# Fitting a nanobody to a PepSY-like surface

How does a binder grip a surface where small polar side chains and exposed backbone are interspersed with hydrophobic patches? It has to cover the greasy parts while leaving polar groups with hydrogen-bond partners. A largely helical site on the putative beta-lactamase-inhibitor-like PepSY-like domain-containing protein from Barnesiella poses this problem to a 122-residue nanobody. All structures and outcomes here are computed, and none has been tested experimentally.

Target sequence: MKKILCSFMVLFAWVAMSSCDDDKRVDYQYLPAAIHQFVDNYFADVQVLKAEEEDDEPRYKLWLSNGFELKFYRDGGWQEVDGNLQVLPSALQIGILPGNLLTYTATQYPDAGIVEVSRYRWGYQIELNTAPVTEVKFNNDGEVTTTGGGR

Starting nanobody: EVQLVESGGRLVRTGGSLRLSCAASGRTSGVFVMGWFRQAPGKEREVVAASNVIRGSSWHADFVKGRFTISRDNAKNTVYLQMNSLKPEDTAVYYCAAFAFIASSGGVKDYWGQGTQVTVSS

Co-folded model of the target and the binder:
């Protein structure tokens, strides 16, 4: 949806407003409970600065006060954790990533940390803070794969 | 700090078997992966097998699949490498390694043993 419509109940005369200042902006407090639980679990003491809603998946995007950006599916499941070159917290890595992915990354890239992860139906894609940045794809079992879309 | 002590490397004949062990001690609470690496003279160090000590899953390099098996004893903080059907190409120094998260930051620190020599004679 490119614009936010301000609507009233039909019984009280419906008023279709022109676009609001931020077409995508939504109030974080009304997002699904799973999103709040994710933020509280892994980003306690961090403020949500902005939340947006898209028409398609991933449905929600959050900007956090520590520079992290998060994306979620409509059901509240996480889709992306982007540290913007900050290494992901250890509790988050343990909590959301397959063990095989962590094992491969640690053994193949011992001098690097995971700075971004995206979840897709086919598996995971991570970004490592190598110079230049390295991307690795994994299937749902955490095994390295070369085939995977952006869905 | 994590300390790693390997044992079990020796001379064996082609086709023989050998079991390596590696005990971890010290501040092991952050360790999430332990594994075996090897380095032959003039070659780069390469990963042989690894175990995620949180989930229990194991990974083996293609060049050892079907011949080597990593296993672990969580009560002893110890990993093993069972090496079967040994070939002269398996001759190397074998190193135990452990990978630990640095507190809550998500950074990883690696720890290494001194290595144990495995020699496979023709």

Each step makes one or more substitutions in the running best, initially this starting sequence.

## Step 1: p.Val33Ser + p.Ile54Met

If built, would p.Val33Ser + p.Ile54Met beat the running best at binding the target?

Probably not; it is predicted to fall short, so the start stays. Binder Val33 in CDR1 rests against target Thr103, and binder Ile54 in CDR2 against target Ile94. The variant cannot be placed reliably on the target. Losing snug, branched hydrophobic side chains may be the cause, but neither substitution can be blamed alone.

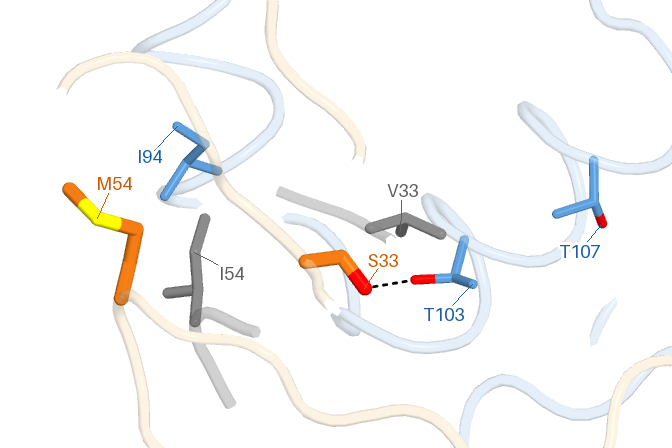
The p.Val33Ser + p.Ile54Met substitutions, with old side chains in gray, new ones in orange, and target Ile94, Thr103 and Thr107 in blue. Only one of the repeated predictions is pictured each time, with dashes for its possible hydrogen bonds; the discussion ignores those that don't recur across predictions.

## Step 2: p.Ser105Met

Does p.Ser105Met give a stronger binder, a weaker binder or no change?

A weaker binder is predicted, and serine stays. Binder Ser105 in CDR3 only grazes target Val87, Leu88, Pro89 and Ser90, yet with methionine no dependable binding arrangement emerges. The loop may need a small or polar residue here.

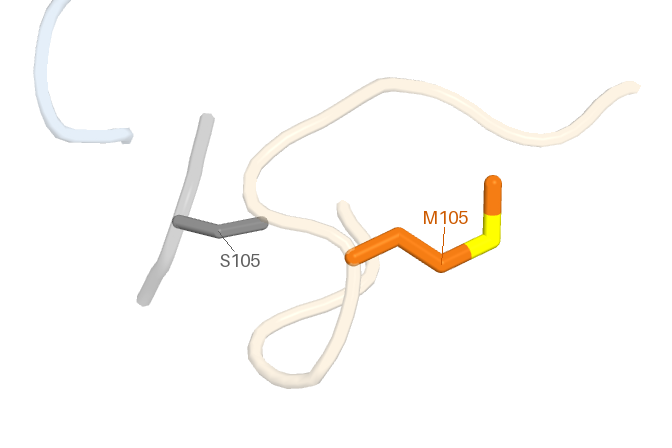
The p.Ser105Met variant laid onto the earlier pose, with no target residue near enough to draw.

## Step 3: p.Arg55Asp

What does p.Arg55Asp do to binding?

It greatly enhances predicted binding and is carried forward. Binder Arg55 in CDR2 brushes target Ile94 and Gly99, whereas aspartate brushes only Gly99. These faint contacts do not explain so large a gain, though a short, negative side chain may suit the surroundings better than a long, positive one.

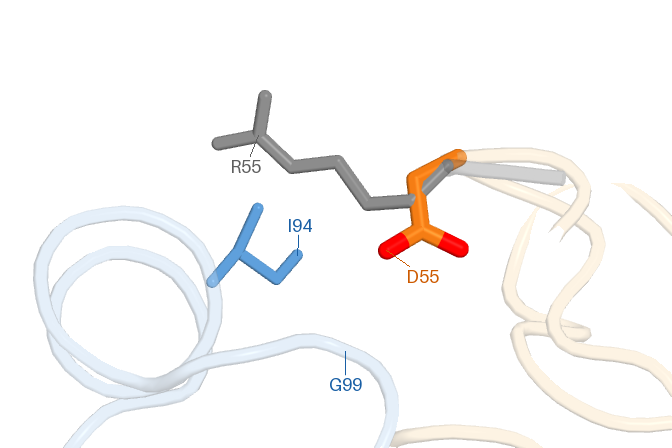
The p.Arg55Asp substitution with target Ile94 and Gly99.

## Step 4: p.Phe101Met

Does p.Phe101Met compromise recognition of the target?

Yes, predicted recognition suffers badly, so phenylalanine stays. Either side chain at this CDR3 position lies against target Ser90, Gln93 and Ile94, but with methionine the backbone hydrogen bond between binder Ser104 and target Ser90 disappears. The rigid ring may brace the loop in a way that a flexible chain cannot.

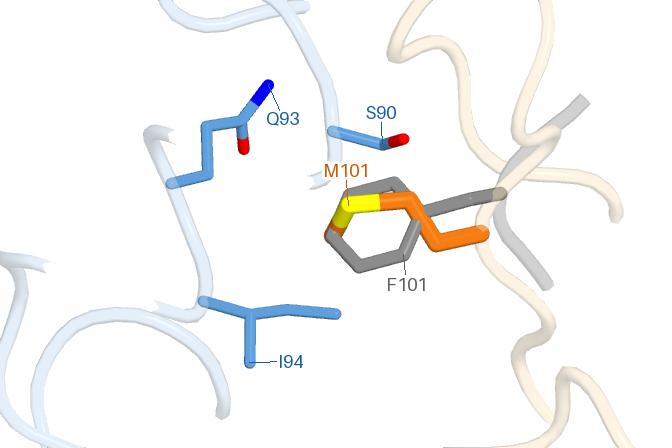
The p.Phe101Met substitution with target Ser90, Gln93 and Ile94.

## Step 5: p.Asn52Ile

Would a nanobody carrying p.Asn52Ile outdo the running best?

Probably not; it is predicted to fall far short and is dropped. In the running best, CDR2 residue Asn52 sits against target Gly99 and hydrogen-bonds to its backbone. The variant finds no convincing fit, plausibly because an isoleucine side chain cannot supply that bond.

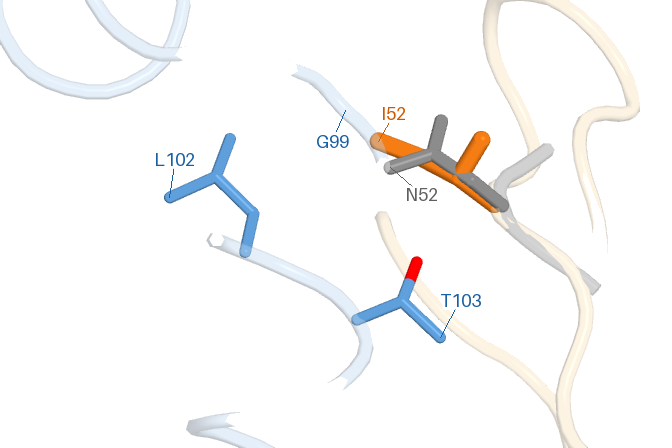
The p.Asn52Ile substitution with target Gly99, Leu102 and Thr103.

## Step 6: p.Gly106Tyr

Where does p.Gly106Tyr belong: stronger, weaker or unchanged?

Weaker, by prediction, so glycine stays. Binder Gly106 in CDR3 hydrogen-bonds through its backbone to target Gln93, while tyrosine merely skims target Val87. The backbone bonds from binder Ala103 and Ser104 to target Ser90 also vanish, suggesting that the bulky ring displaces this stretch of loop.

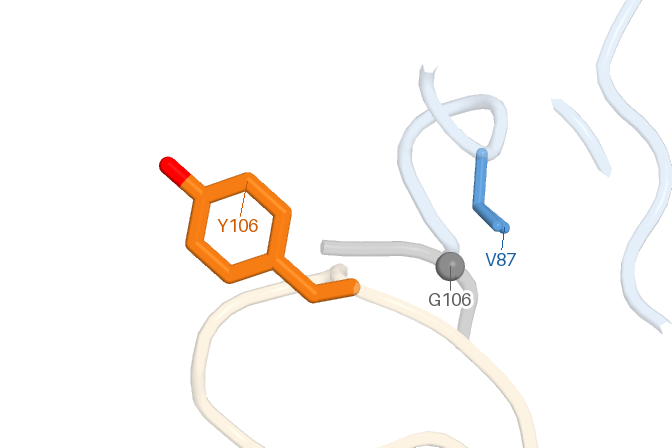
The p.Gly106Tyr substitution with target Val87, the old binder laid onto the new pose.

## Step 7: p.Ile54Tyr + p.Asp110Arg

How does p.Ile54Tyr + p.Asp110Arg affect binding?

It enhances modelled binding, and both substitutions are carried forward. Binder Tyr54 keeps the contact with target Ile94. In CDR3, binder Asp110 lies near the similarly negative target Asp111, and its arginine replacement leans on target Pro110. Relief of charge repulsion is a plausible contributor, but the two effects cannot be separated.

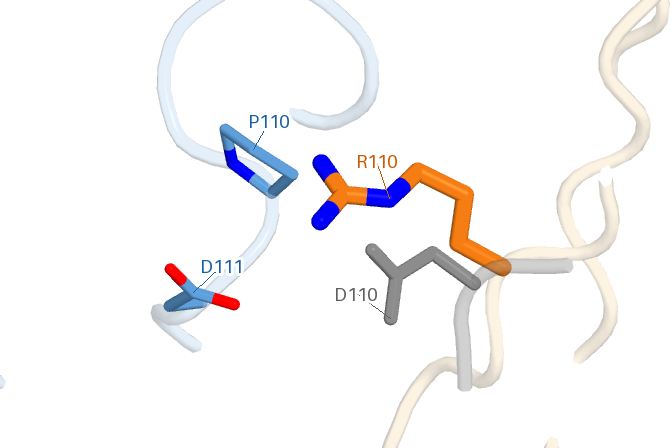
The p.Asp110Arg substitution with target Pro110 and Asp111.

## Step 8: p.Ser104Glu + p.Arg110Lys

Is recognition compromised by p.Ser104Glu + p.Arg110Lys?

No, predicted recognition is about the same, and the running best stands. Binder Glu104 retains the bond to target Ser90, which joins two backbones and so needs no particular side chain. Binder Lys110 still rests on target Pro110 and adds a salt bridge to target Asp111, with no net gain for the pair.

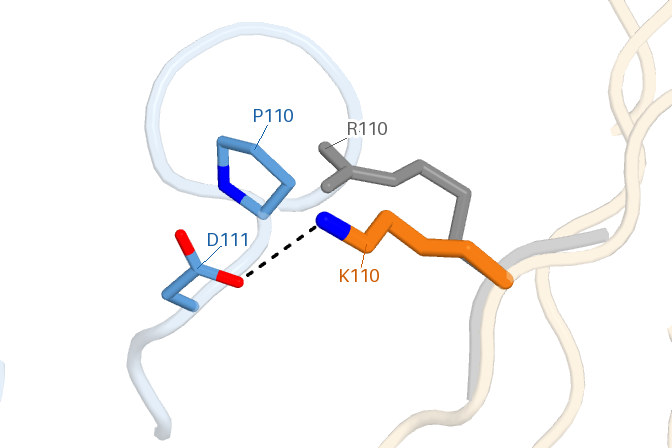
The p.Arg110Lys substitution with target Pro110 and Asp111.

## Step 9: p.Tyr54Phe

If made, would p.Tyr54Phe bind better than the running best?

Probably not; they are predicted to be about even, and tyrosine stays. Both rings lie against target Ile94, so the tyrosine hydroxyl appears to add little.

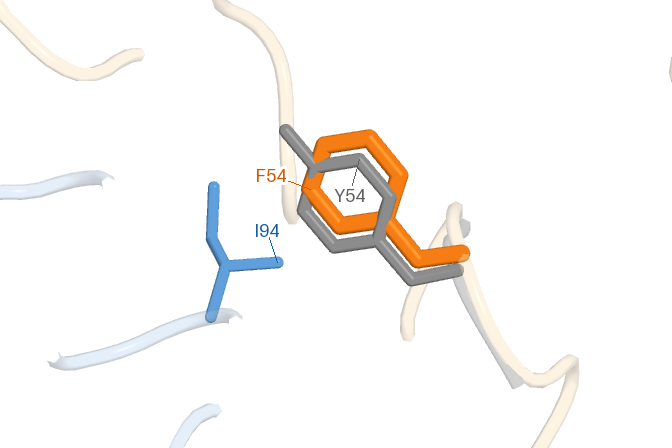
The p.Tyr54Phe substitution with target Ile94.

## Step 10: p.Ser105Ile

Is the p.Ser105Ile variant stronger, weaker or no different?

It is a weaker binder in the prediction and is set aside. Serine's light touches on target Val87, Leu88 and Ser90 give way to no lasting contact. Binder Phe99 gains packing against target Pro110, but binder Ala103 loses its backbone bond to target Ser90. As with methionine, a larger hydrophobic residue may distort the loop.

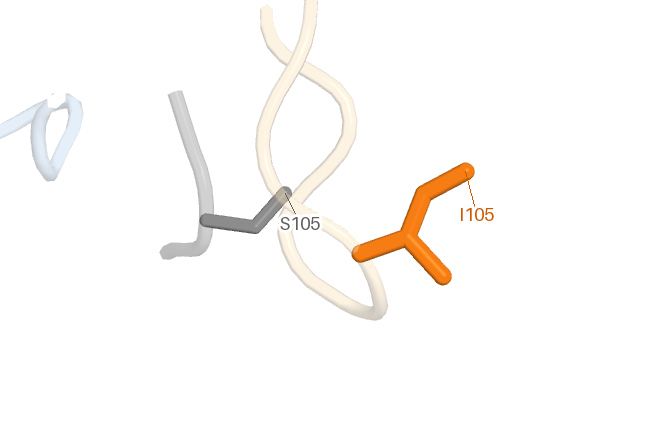
The p.Ser105Ile substitution, the old binder laid onto the new pose, with no target residue near enough to draw.

## Step 11: p.Arg110Lys

What does p.Arg110Lys do on its own?

It leaves computed binding essentially unchanged, so arginine stays. Lysine again keeps the contact with target Pro110 and forms a salt bridge with target Asp111. The bridge brings no evident benefit, perhaps because pairing the charges costs them favorable contact with water.

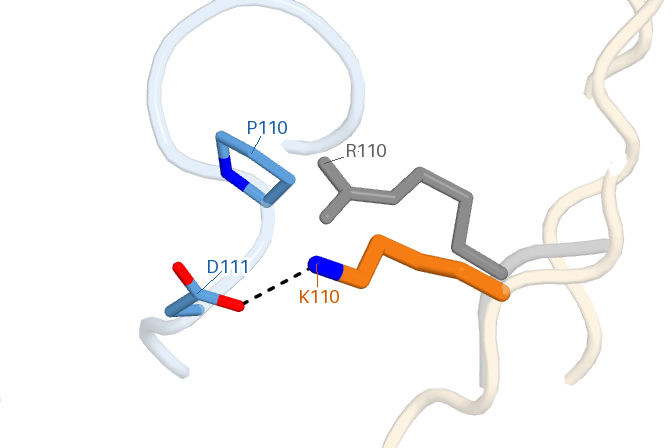
The p.Arg110Lys substitution beside target Pro110 and Asp111.

## Step 12: p.Val33Asn

Does p.Val33Asn harm recognition of the target?

Yes, modelled recognition is severely compromised, and valine stays. Binder Val33 nestles against target Thr103, whereas the asparagine variant has no trustworthy placement. This position seems to need a nonpolar side chain, which also fits the serine-containing variant of step 1.

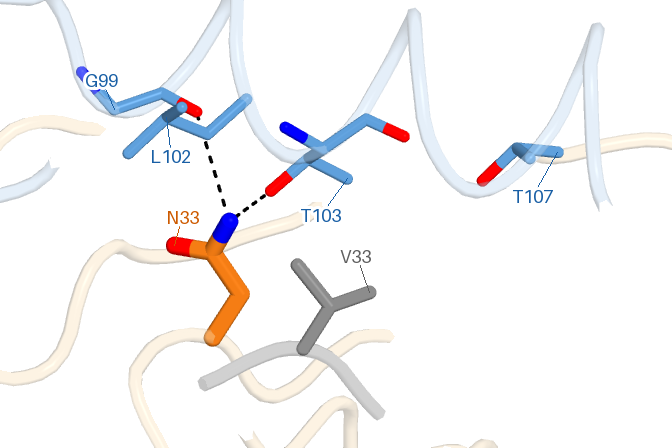
The p.Val33Asn substitution with target Gly99, Leu102, Thr103 and Thr107.

## Step 13: p.Phe99Gly + p.Ser104Ile

Would p.Phe99Gly + p.Ser104Ile surpass the running best?

Probably not; predicted binding is far poorer, and neither is kept. Binder Phe99 in CDR3 covers target Ala106 and Thr107, and binder Ser104 shares a backbone bond with target Ser90. The variant's position on the target is uncertain. Removing the ring is the likelier cause, since position 104 tolerates glutamate, but isoleucine there is not tested alone.

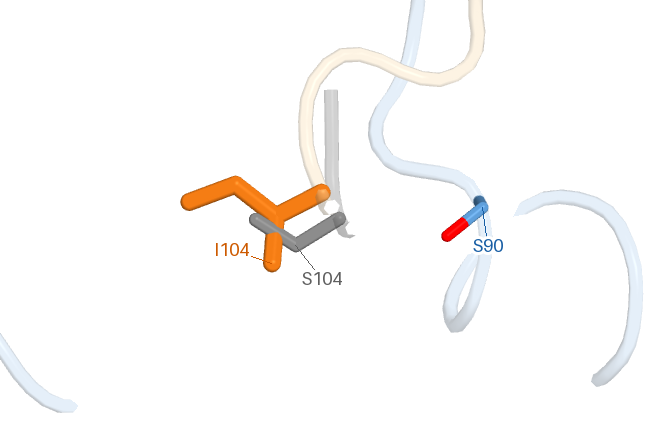
The p.Ser104Ile substitution with target Ser90.

## Step 14: p.Ser58Thr + p.Phe101Met

Which describes p.Ser58Thr + p.Phe101Met: stronger, weaker or unchanged?

A much weaker binder is expected, so both are dropped. Binder Ser58 in CDR2 grazes target Asn100, while threonine makes no consistent contact. Binder Met101 again meets target Ser90, Gln93 and Ile94, as phenylalanine does. The contacts explain little, but step 4 suggests that methionine could account for the loss.

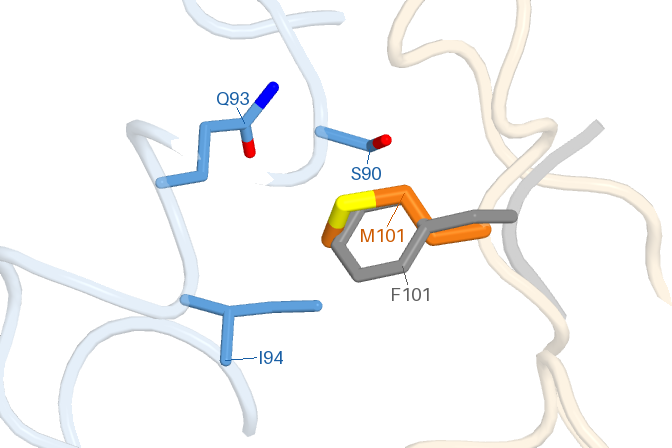
The p.Phe101Met substitution beside target Ser90, Gln93 and Ile94.

## Step 15: p.Ala103Gly

What effect does p.Ala103Gly have on binding?

It enhances predicted binding and joins the running best. Both residues at this CDR3 position hydrogen-bond through the backbone to target Ser90, so contacts do not explain the gain. Glycine may let the loop turn with less strain.

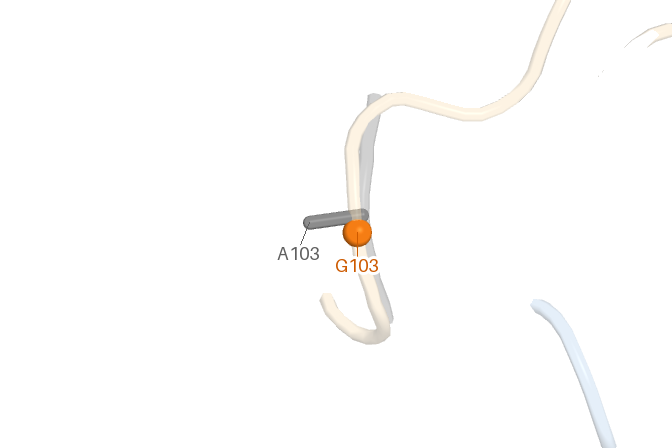
The p.Ala103Gly substitution, with no target residue near enough to draw.

## Which design comes out on top?

The overall best carries p.Ile54Tyr + p.Arg55Asp + p.Ala103Gly + p.Asp110Arg. It is predicted to bind far better than the start, with a confidently modelled interface.

Final sequence: EVQLVESGGRLVRTGGSLRLSCAASGRTSGVFVMGWFRQAPGKEREVVAASNVYDGSSWHADFVKGRFTISRDNAKNTVYLQMNSLKPEDTAVYYCAAFAFIGSSGGVKRYWGQGTQVTVSS

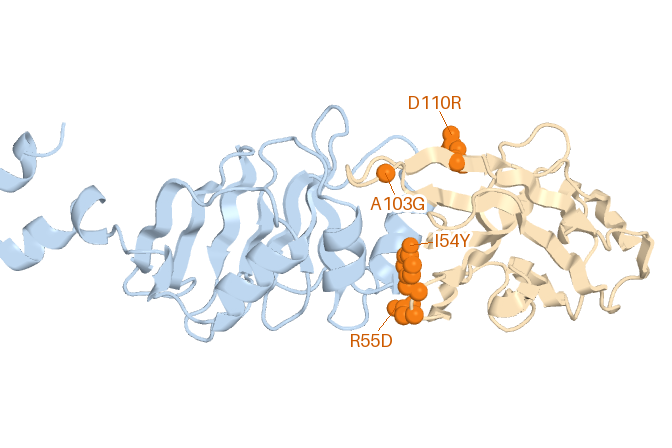
The whole final complex, with the target pale blue, the binder pale orange, and side chains that differ from the start as orange spheres.

## What does this target want from a binder?

The predictions favor hydrophobic cover for the target's helices. Binder Val33 on target Thr103 and the binder's Phe101 ring on target Ser90, Gln93 and Ile94 have the clearest support. Binder Phe99 probably matters too, and either tyrosine or phenylalanine serves at binder position 54. Binder Phe32 meets target Leu102 and Ala106, and framework Phe37 and Val47 meet target Thr107, though none of these is varied.

They also favor polar CDR2 partners for the target backbone. In the final model, binder Asn52 rests on target Gly99, binder Asp55 hydrogen-bonds to that glycine, and binder Ser57 bonds to target Asn100. In CDR3, they favor small residues at 103, 105 and 106, apparently to preserve backbone bonding to target Ser90, while arginine and lysine do equally well at binder position 110.

The predictions argue against polar replacements for binder Val33, isoleucine at 52, arginine at 55, loss of the CDR3 phenylalanine rings, bulk at 105 or 106 and, less certainly, negative charge beside target Asp111.